User: The target is a DUF721 domain-containing protein from Candidatus Terrybacteria: MGFLHLKQIIERERDAHPALREVGKIDGLRQAWETRGIALIPAPLQAHARSTVRLEAFRRECVVLRTEDASTAALLMMVRRDLLEVFRGHCPELSVRDVVIRHS
The starting binder is a nanobody: QVQLQESGGGLVQAGGSLRLSCAASGSISRILLMGWYRQAPGKEREFVAGITSVGIKFYADSVKGRFTISRDNDTVYLQMNSLKPEDTAVYYCAAELRRRSVYAPQPTYWGQGTQVTVSS

A model of the two together, with the target as the first chain:
Amino acid sequence: MGFLHLKQIIERERDAHPALREVGKIDGLRQAWETRGIALIPAPLQAHARSTVRLEAFRRECVVLRTEDASTAALLMMVRRDLLEVFRGHCPELSVRDVVIRHS
Amino acid sequence: QVQLQESGGGLVQAGGSLRLSCAASGSISRILLMGWYRQAPGKEREFVAGITSVGIKFYADSVKGRFTISRDNDTVYLQMNSLKPEDTAVYYCAAELRRRSVYAPQPTYWGQGTQVTVSS
Repeated sequence: MGFLHLKQIIERERDAHPALREVGKIDGLRQAWETRGIALIPAPLQAHARSTVRLEAFRRECVVLRTEDASTAALLMMVRRDLLEVFRGHCPELSVRDVVIRHS
Repeated sequence: QVQLQESGGGLVQAGGSLRLSCAASGSISRILLMGWYRQAPGKEREFVAGITSVGIKFYADSVKGRFTISRDNDTVYLQMNSLKPEDTAVYYCAAELRRRSVYAPQPTYWGQGTQVTVSS
């Protein structure tokens, strides 16, 4: 059984389990953040954002991004509408409603 | 669509100060970050300091505590204190604009550069 066949089996089991379906949703959103979402941050600040921002959760159709850095949180707020467009475009099946920025 | 007019460079002794100015005109409502980069001979251009459209300021570690960025309307200033010979470079004003769509390239506009020379 090849790698692609095993991958299909894993995905089917994931889709059949509520908890595993939630993990699959978060993985897609993290990929969107890591590829297109970070690119919305001004270029000199992207490396810092990559290391300090975490996609914490997807709940009630909201993507939750967390950072301990207040300046980074403010940057995320500045591009929140564009972040929402990124998540909606990358994961349209999730019907993302909003992006929530949490600063701890 | 954004024009940047720089001023304020020059020659100064180590320990001295300079103030750079950058006036932005054109389609300035979309500016997300405005600030300064520098490039010394034989080195890559590096970020120095920036200020966002909402006033959040950022500094490279090498200049923290010595340089201060500020904004008055469409003009950004870089106050450079306690200058060192390693601060010698061409300083470029830059403006990064919010993308028109998340799939479009990020627009970045550059000034022509102003020489800062710090003698020991």
Where do they meet?

Reply: On a largely nonpolar, helical patch of the target that includes Pro42, Pro44, Leu45, Ala74, Leu75 and Met78, bordered by Arg36 and Asp82. Numbering is sequential along each chain, not by an antibody scheme. Every structure and effect here is computed, not measured.

User: Do L32V and T52F together improve predicted binding?

Reply: No, they are a large regression. The binder's Leu32 in CDR1 and Thr52 in CDR2 both rest on the target's Met78, and Leu32 also meets Pro42. Shortening one and enlarging the other leaves no reliable pose, and either could be responsible.

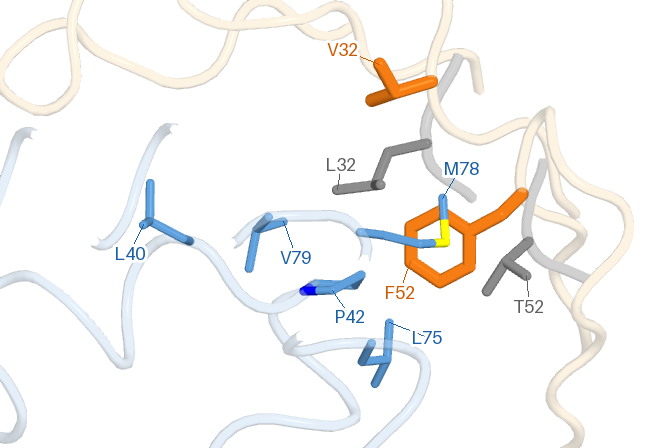
L32V and T52F near Pro42 and Met78, with old side chains gray, new ones orange and target residues blue. These views use one predicted model apiece and draw its polar contacts as dashes; some don't hold up in repeat predictions, and the text doesn't count them.

User: Is E96Y predicted to bind more tightly or more loosely?

Reply: Far more loosely. Glu96 in CDR3 touches the target's Pro42 and hydrogen-bonds to its Ala43 backbone. With tyrosine the placement is uncertain; the long ring may not fit.

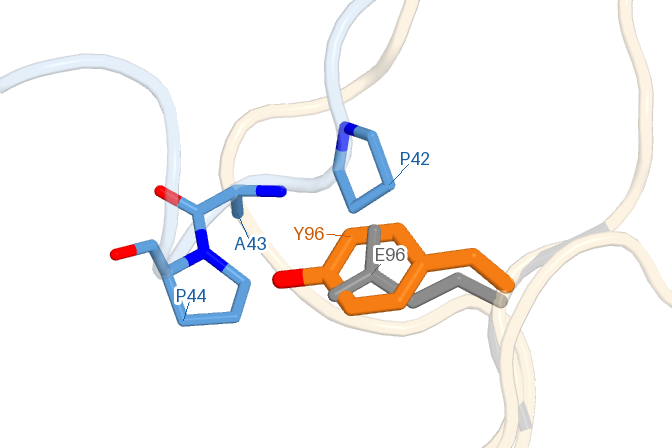
E96Y laid onto the earlier pose, beside Pro42, Ala43 and Pro44.

User: Is L33E expected to enhance or reduce affinity?

Reply: To reduce it greatly. Leu33 in CDR1 lies against the target's Pro42 and Pro44. Glutamate yields no convincing pose, probably because proline rings offer its charge no partner.

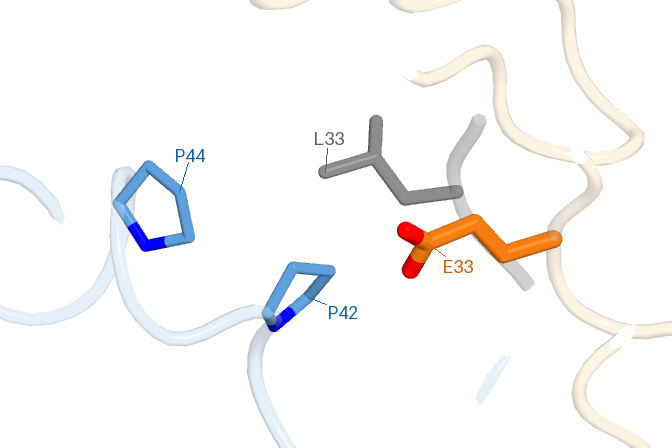
L33E beside Pro42 and Pro44.

User: Where does the combination of L32I, S53T and I56Y land?

Reply: Below the best design so far, still the starting one, in predicted binding. In CDR2, Ser53 grazes the target's Met78, and Ile56 covers Ser71 and Ala74. The variant has no dependable pose, so the three effects cannot be separated.

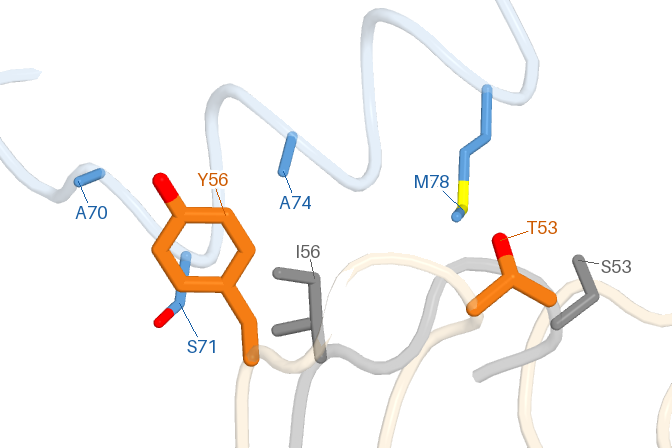
I56Y and S53T near Ser71, Ala74 and Met78.

User: Is L32Y a predicted improvement?

Reply: No, a regression, with the pose unresolved. Tyrosine brings bulk and a hydroxyl to leucine's nonpolar spot between the target's Pro42 and Met78, where a polar group may be costly to bury.

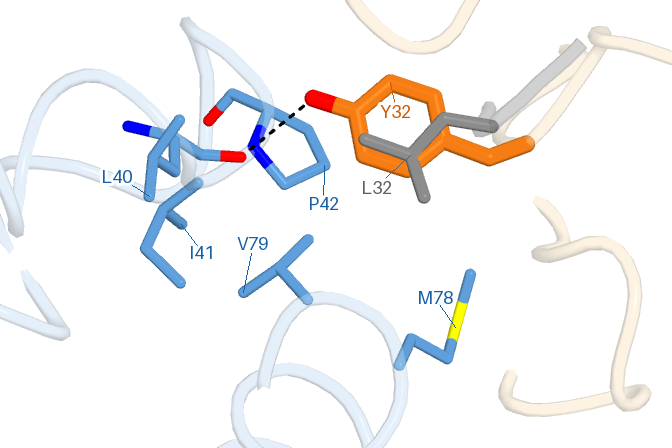
L32Y near Pro42, Met78 and Val79.

User: Does F58M tighten or loosen modelled binding?

Reply: It loosens it. Phe58 in CDR2 sits against the target's Leu45 and Ser71. Methionine is also hydrophobic but gives no trustworthy pose, suggesting that the rigid, flat ring matters.

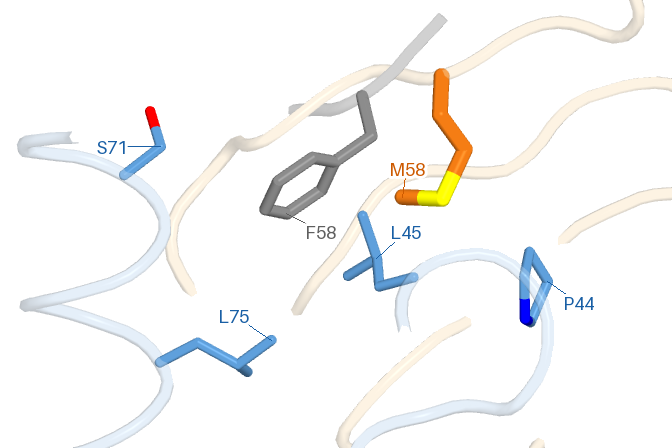
F58M near Leu45, Ser71 and Leu75.

User: What are I56V, F58D and R99S expected to do to affinity?

Reply: Reduce it sharply, leaving the pose uncertain. They trim residue 56, replace the Phe58 ring with a charge and remove Arg99, which hydrogen-bonds from CDR3 to the target's Ala39 backbone. Aspartate beside the target's Leu45 is a plausible culprit, but it is not isolated.

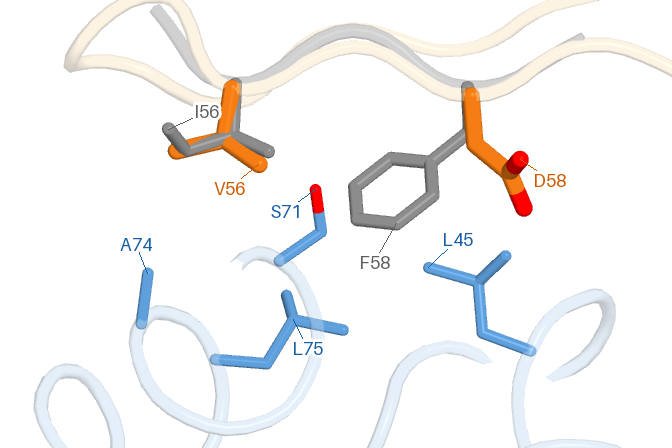
F58D and I56V laid onto the earlier pose, near Leu45, Ser71 and Ala74.

User: Where do L32F and S53Y land?

Reply: On par in the predictions, so neither is kept. Phe32 retains the target's Pro42 and Met78 and adds Val79, while Tyr53 leans on Met78. However, Leu33 loses the target's Pro44, and Glu96 loses both its contacts. Gains and losses may cancel.

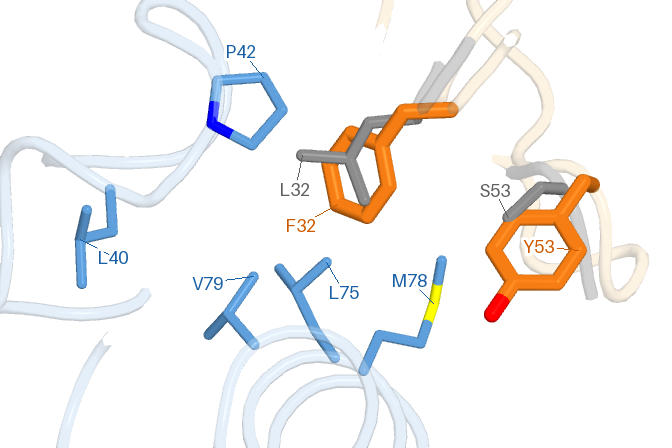
L32F and S53Y near Pro42, Met78 and Val79.

User: Does P107I improve predicted binding?

Reply: Yes, greatly, making this the best design so far. Neither residue at this CDR3 position touches the target steadily, though Arg99 now nestles against the target's Ala39. The contacts hardly explain so large a gain; removing proline may let the loop settle differently.

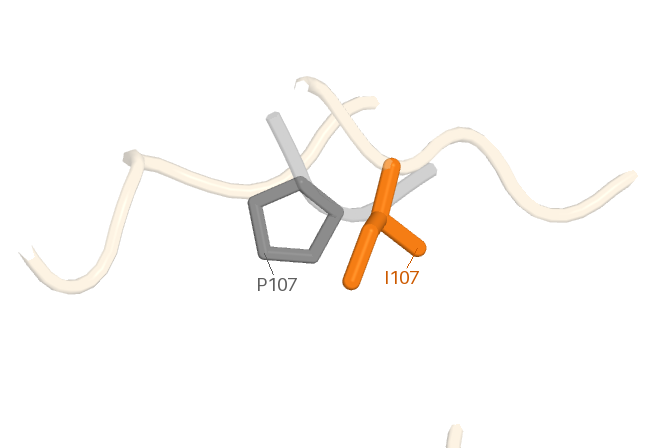
P107I, with no target residue close enough to draw.

User: On that background, is I56V predicted to bind more tightly or more loosely?

Reply: Neither, and it is not kept. Valine covers the target's Ser71 and Ala74 as isoleucine does, and Leu33 gains Leu45. Isoleucine's extra carbon seems dispensable.

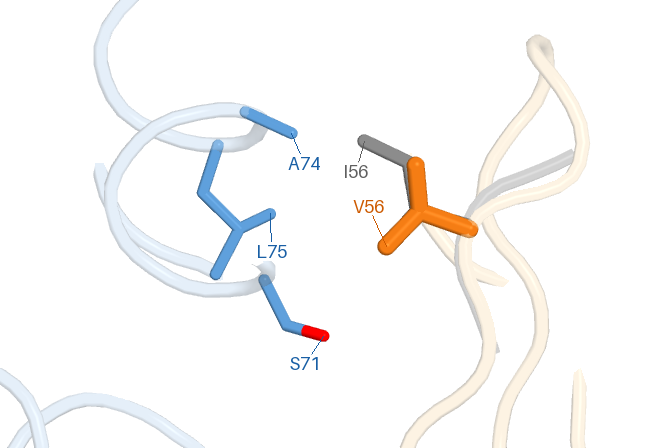
I56V beside Ser71, Ala74 and Leu75.

User: Are I56V, E96H and V102P together expected to enhance affinity or reduce it?

Reply: To enhance it, and all three carry forward. Val56 keeps the same partners. His96 gives up the target's Ala43, including the hydrogen bond, and lies against Pro42 and Pro44. Pro102 in CDR3 keeps the target's Glu85 and Val86 but releases Leu40 and Asp82.

Elsewhere, Leu32 reaches the target's Leu75, Leu33 trades Pro44 for Leu45, and Gln106 hydrogen-bonds to the Ile41 backbone. Since I56V alone is neutral, the CDR3 changes probably matter, perhaps through ring packing or loop stiffening.

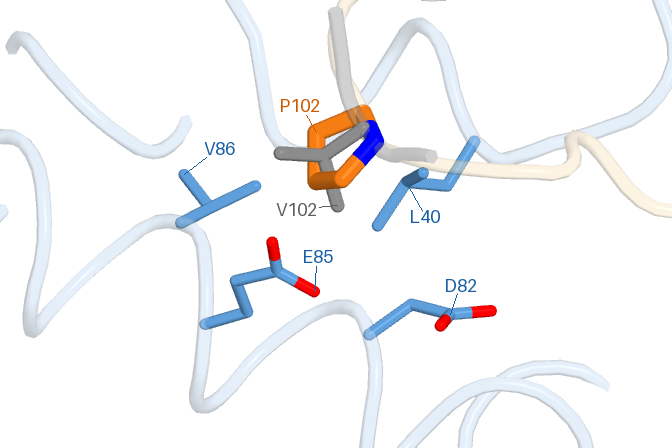
V102P near Leu40, Asp82, Glu85 and Val86.

User: Where do T52I, R98D and R99D land against that design?

Reply: Far below it in predicted binding. Ile52 adds the target's Ala74 and Leu75 to its Met78 contact, and Gln106 gains a hydrogen bond to the Ala39 backbone. But Arg98's salt bridge with the target's Asp82 becomes a pairing of like charges, and Asp99 abandons Ala39 to skim Asp82. Repulsion probably outweighs the added packing.

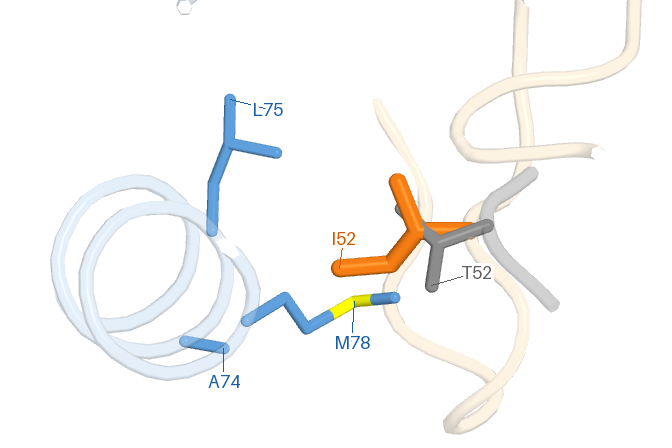
T52I beside Ala74, Leu75 and Met78.

User: Do L33D and F58Y improve predicted binding?

Reply: No, they are a large regression, without a credible pose. Leu33 meets the target's Pro42 and Leu45, and Phe58 meets Leu45, Ser71 and Leu75. Both mutations make these contacts more polar. Aspartate echoes L33E, so the tyrosine's share is unknown.

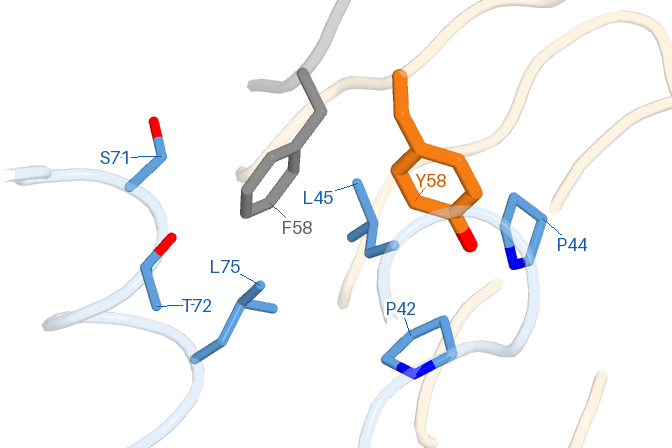
F58Y near Leu45, Ser71 and Leu75.

User: Do S53L and V56I tighten or loosen modelled binding?

Reply: They loosen it. Leu53 loses serine's faint contact with the target's Met78, while Ile56 still covers Ser71 and Ala74. The earlier tie between isoleucine and valine points tentatively to Leu53, which adds hydrophobic bulk without finding a partner.

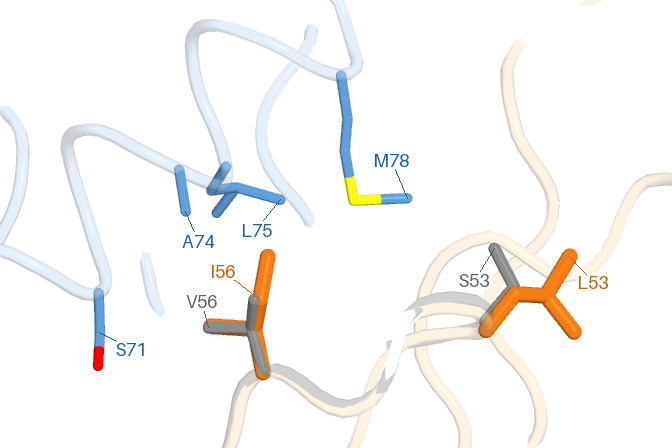
V56I and S53L near Ser71, Ala74 and Met78.

User: Are Y103F and Q106D expected to enhance or reduce affinity?

Reply: To enhance it, and both CDR3 mutations are kept. Phe103 stays against the target's Arg36 without tyrosine's hydroxyl, and Pro102 shifts from Glu85 to Arg36. Asp106 loses glutamine's hydrogen bonds to the target's Ile41 and Ala43 backbone and makes no lasting contact. These contacts do not clearly explain the gain.

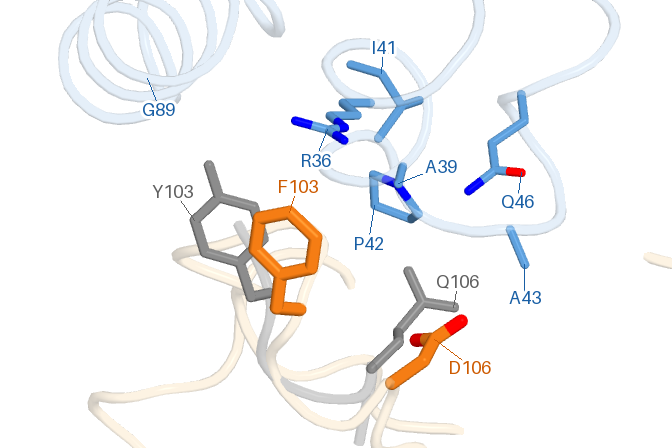
Q106D and Y103F near Arg36, Ile41 and Ala43.

User: Where do F58H and R99M land?

Reply: Far below the best design so far in predicted binding. Met99 keeps the target's Ala39, but His58 holds only Leu45, losing Ser71 and Leu75. The binder's Leu32, Phe47 and Val56 each lose a contact too, although Pro102 regains the target's Glu85 and forms a backbone hydrogen bond to Arg36. The smaller, more polar ring may unsettle the hydrophobic patch, though R99M could contribute.

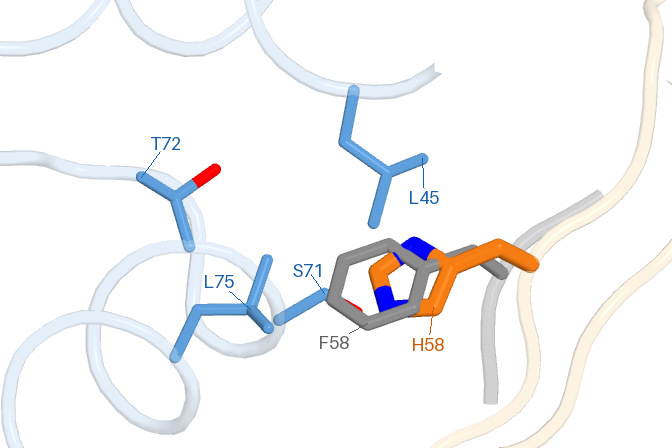
F58H near Leu45, Ser71 and Leu75.

User: Is P102L a predicted improvement?

Reply: No, a regression. Leucine touches the target's Arg36 and Val86 just as proline does, but neighboring Phe103 loses Arg36. Proline may hold the loop in a shape that presents that ring.

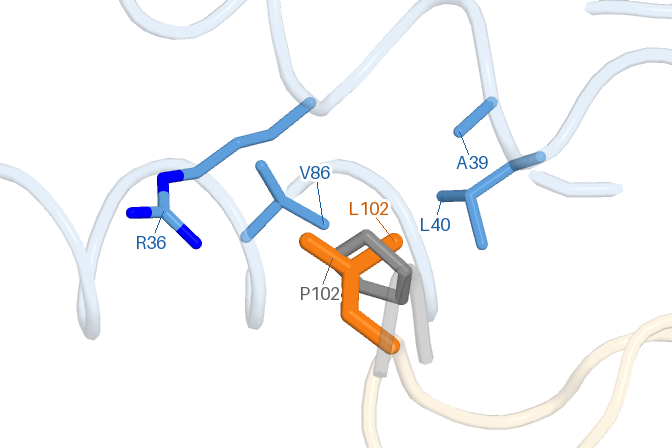
P102L near Arg36, Leu40 and Val86.

User: Which design is best overall?

Reply: The one carrying I56V, E96H, V102P, Y103F, Q106D and P107I. It is predicted to bind far better than the start, with a confidently modelled interface.
Its sequence is: QVQLQESGGGLVQAGGSLRLSCAASGSISRILLMGWYRQAPGKEREFVAGITSVGVKFYADSVKGRFTISRDNDTVYLQMNSLKPEDTAVYYCAAHLRRRSPFAPDITYWGQGTQVTVSS

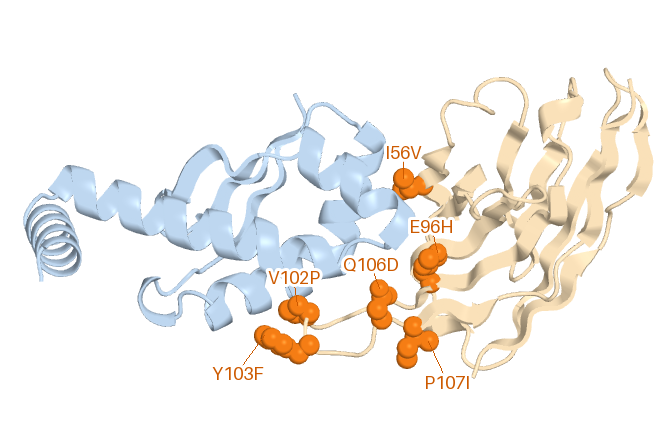
The final complex, with the target pale blue, the binder pale orange and side chains that differ from the start as orange spheres.

User: What does this target want from a binder?

Reply: The predictions favor nonpolar cover for its Pro42, Pro44, Leu45, Leu75 and Met78. On the binder, that means leucines at 32 and 33 and phenylalanine at 58, supported by framework Tyr37 and Phe47. Thr52 and Val54 rest on the target's Met78, and either valine or isoleucine suits position 56.

In CDR3, they favor Arg98 opposite the target's Asp82, proline over leucine at 102, and isoleucine over proline at 107, even without direct contact. His96 against the target's prolines, Phe103 against Arg36, and Asp106 also feature, though each arrives with other mutations.

They disfavor acidic residues at 33 or facing the target's Asp82, tyrosine at 32 or 96, and probably leucine at 53. Every design that replaces Phe58 is predicted to bind more weakly, so that ring is best retained.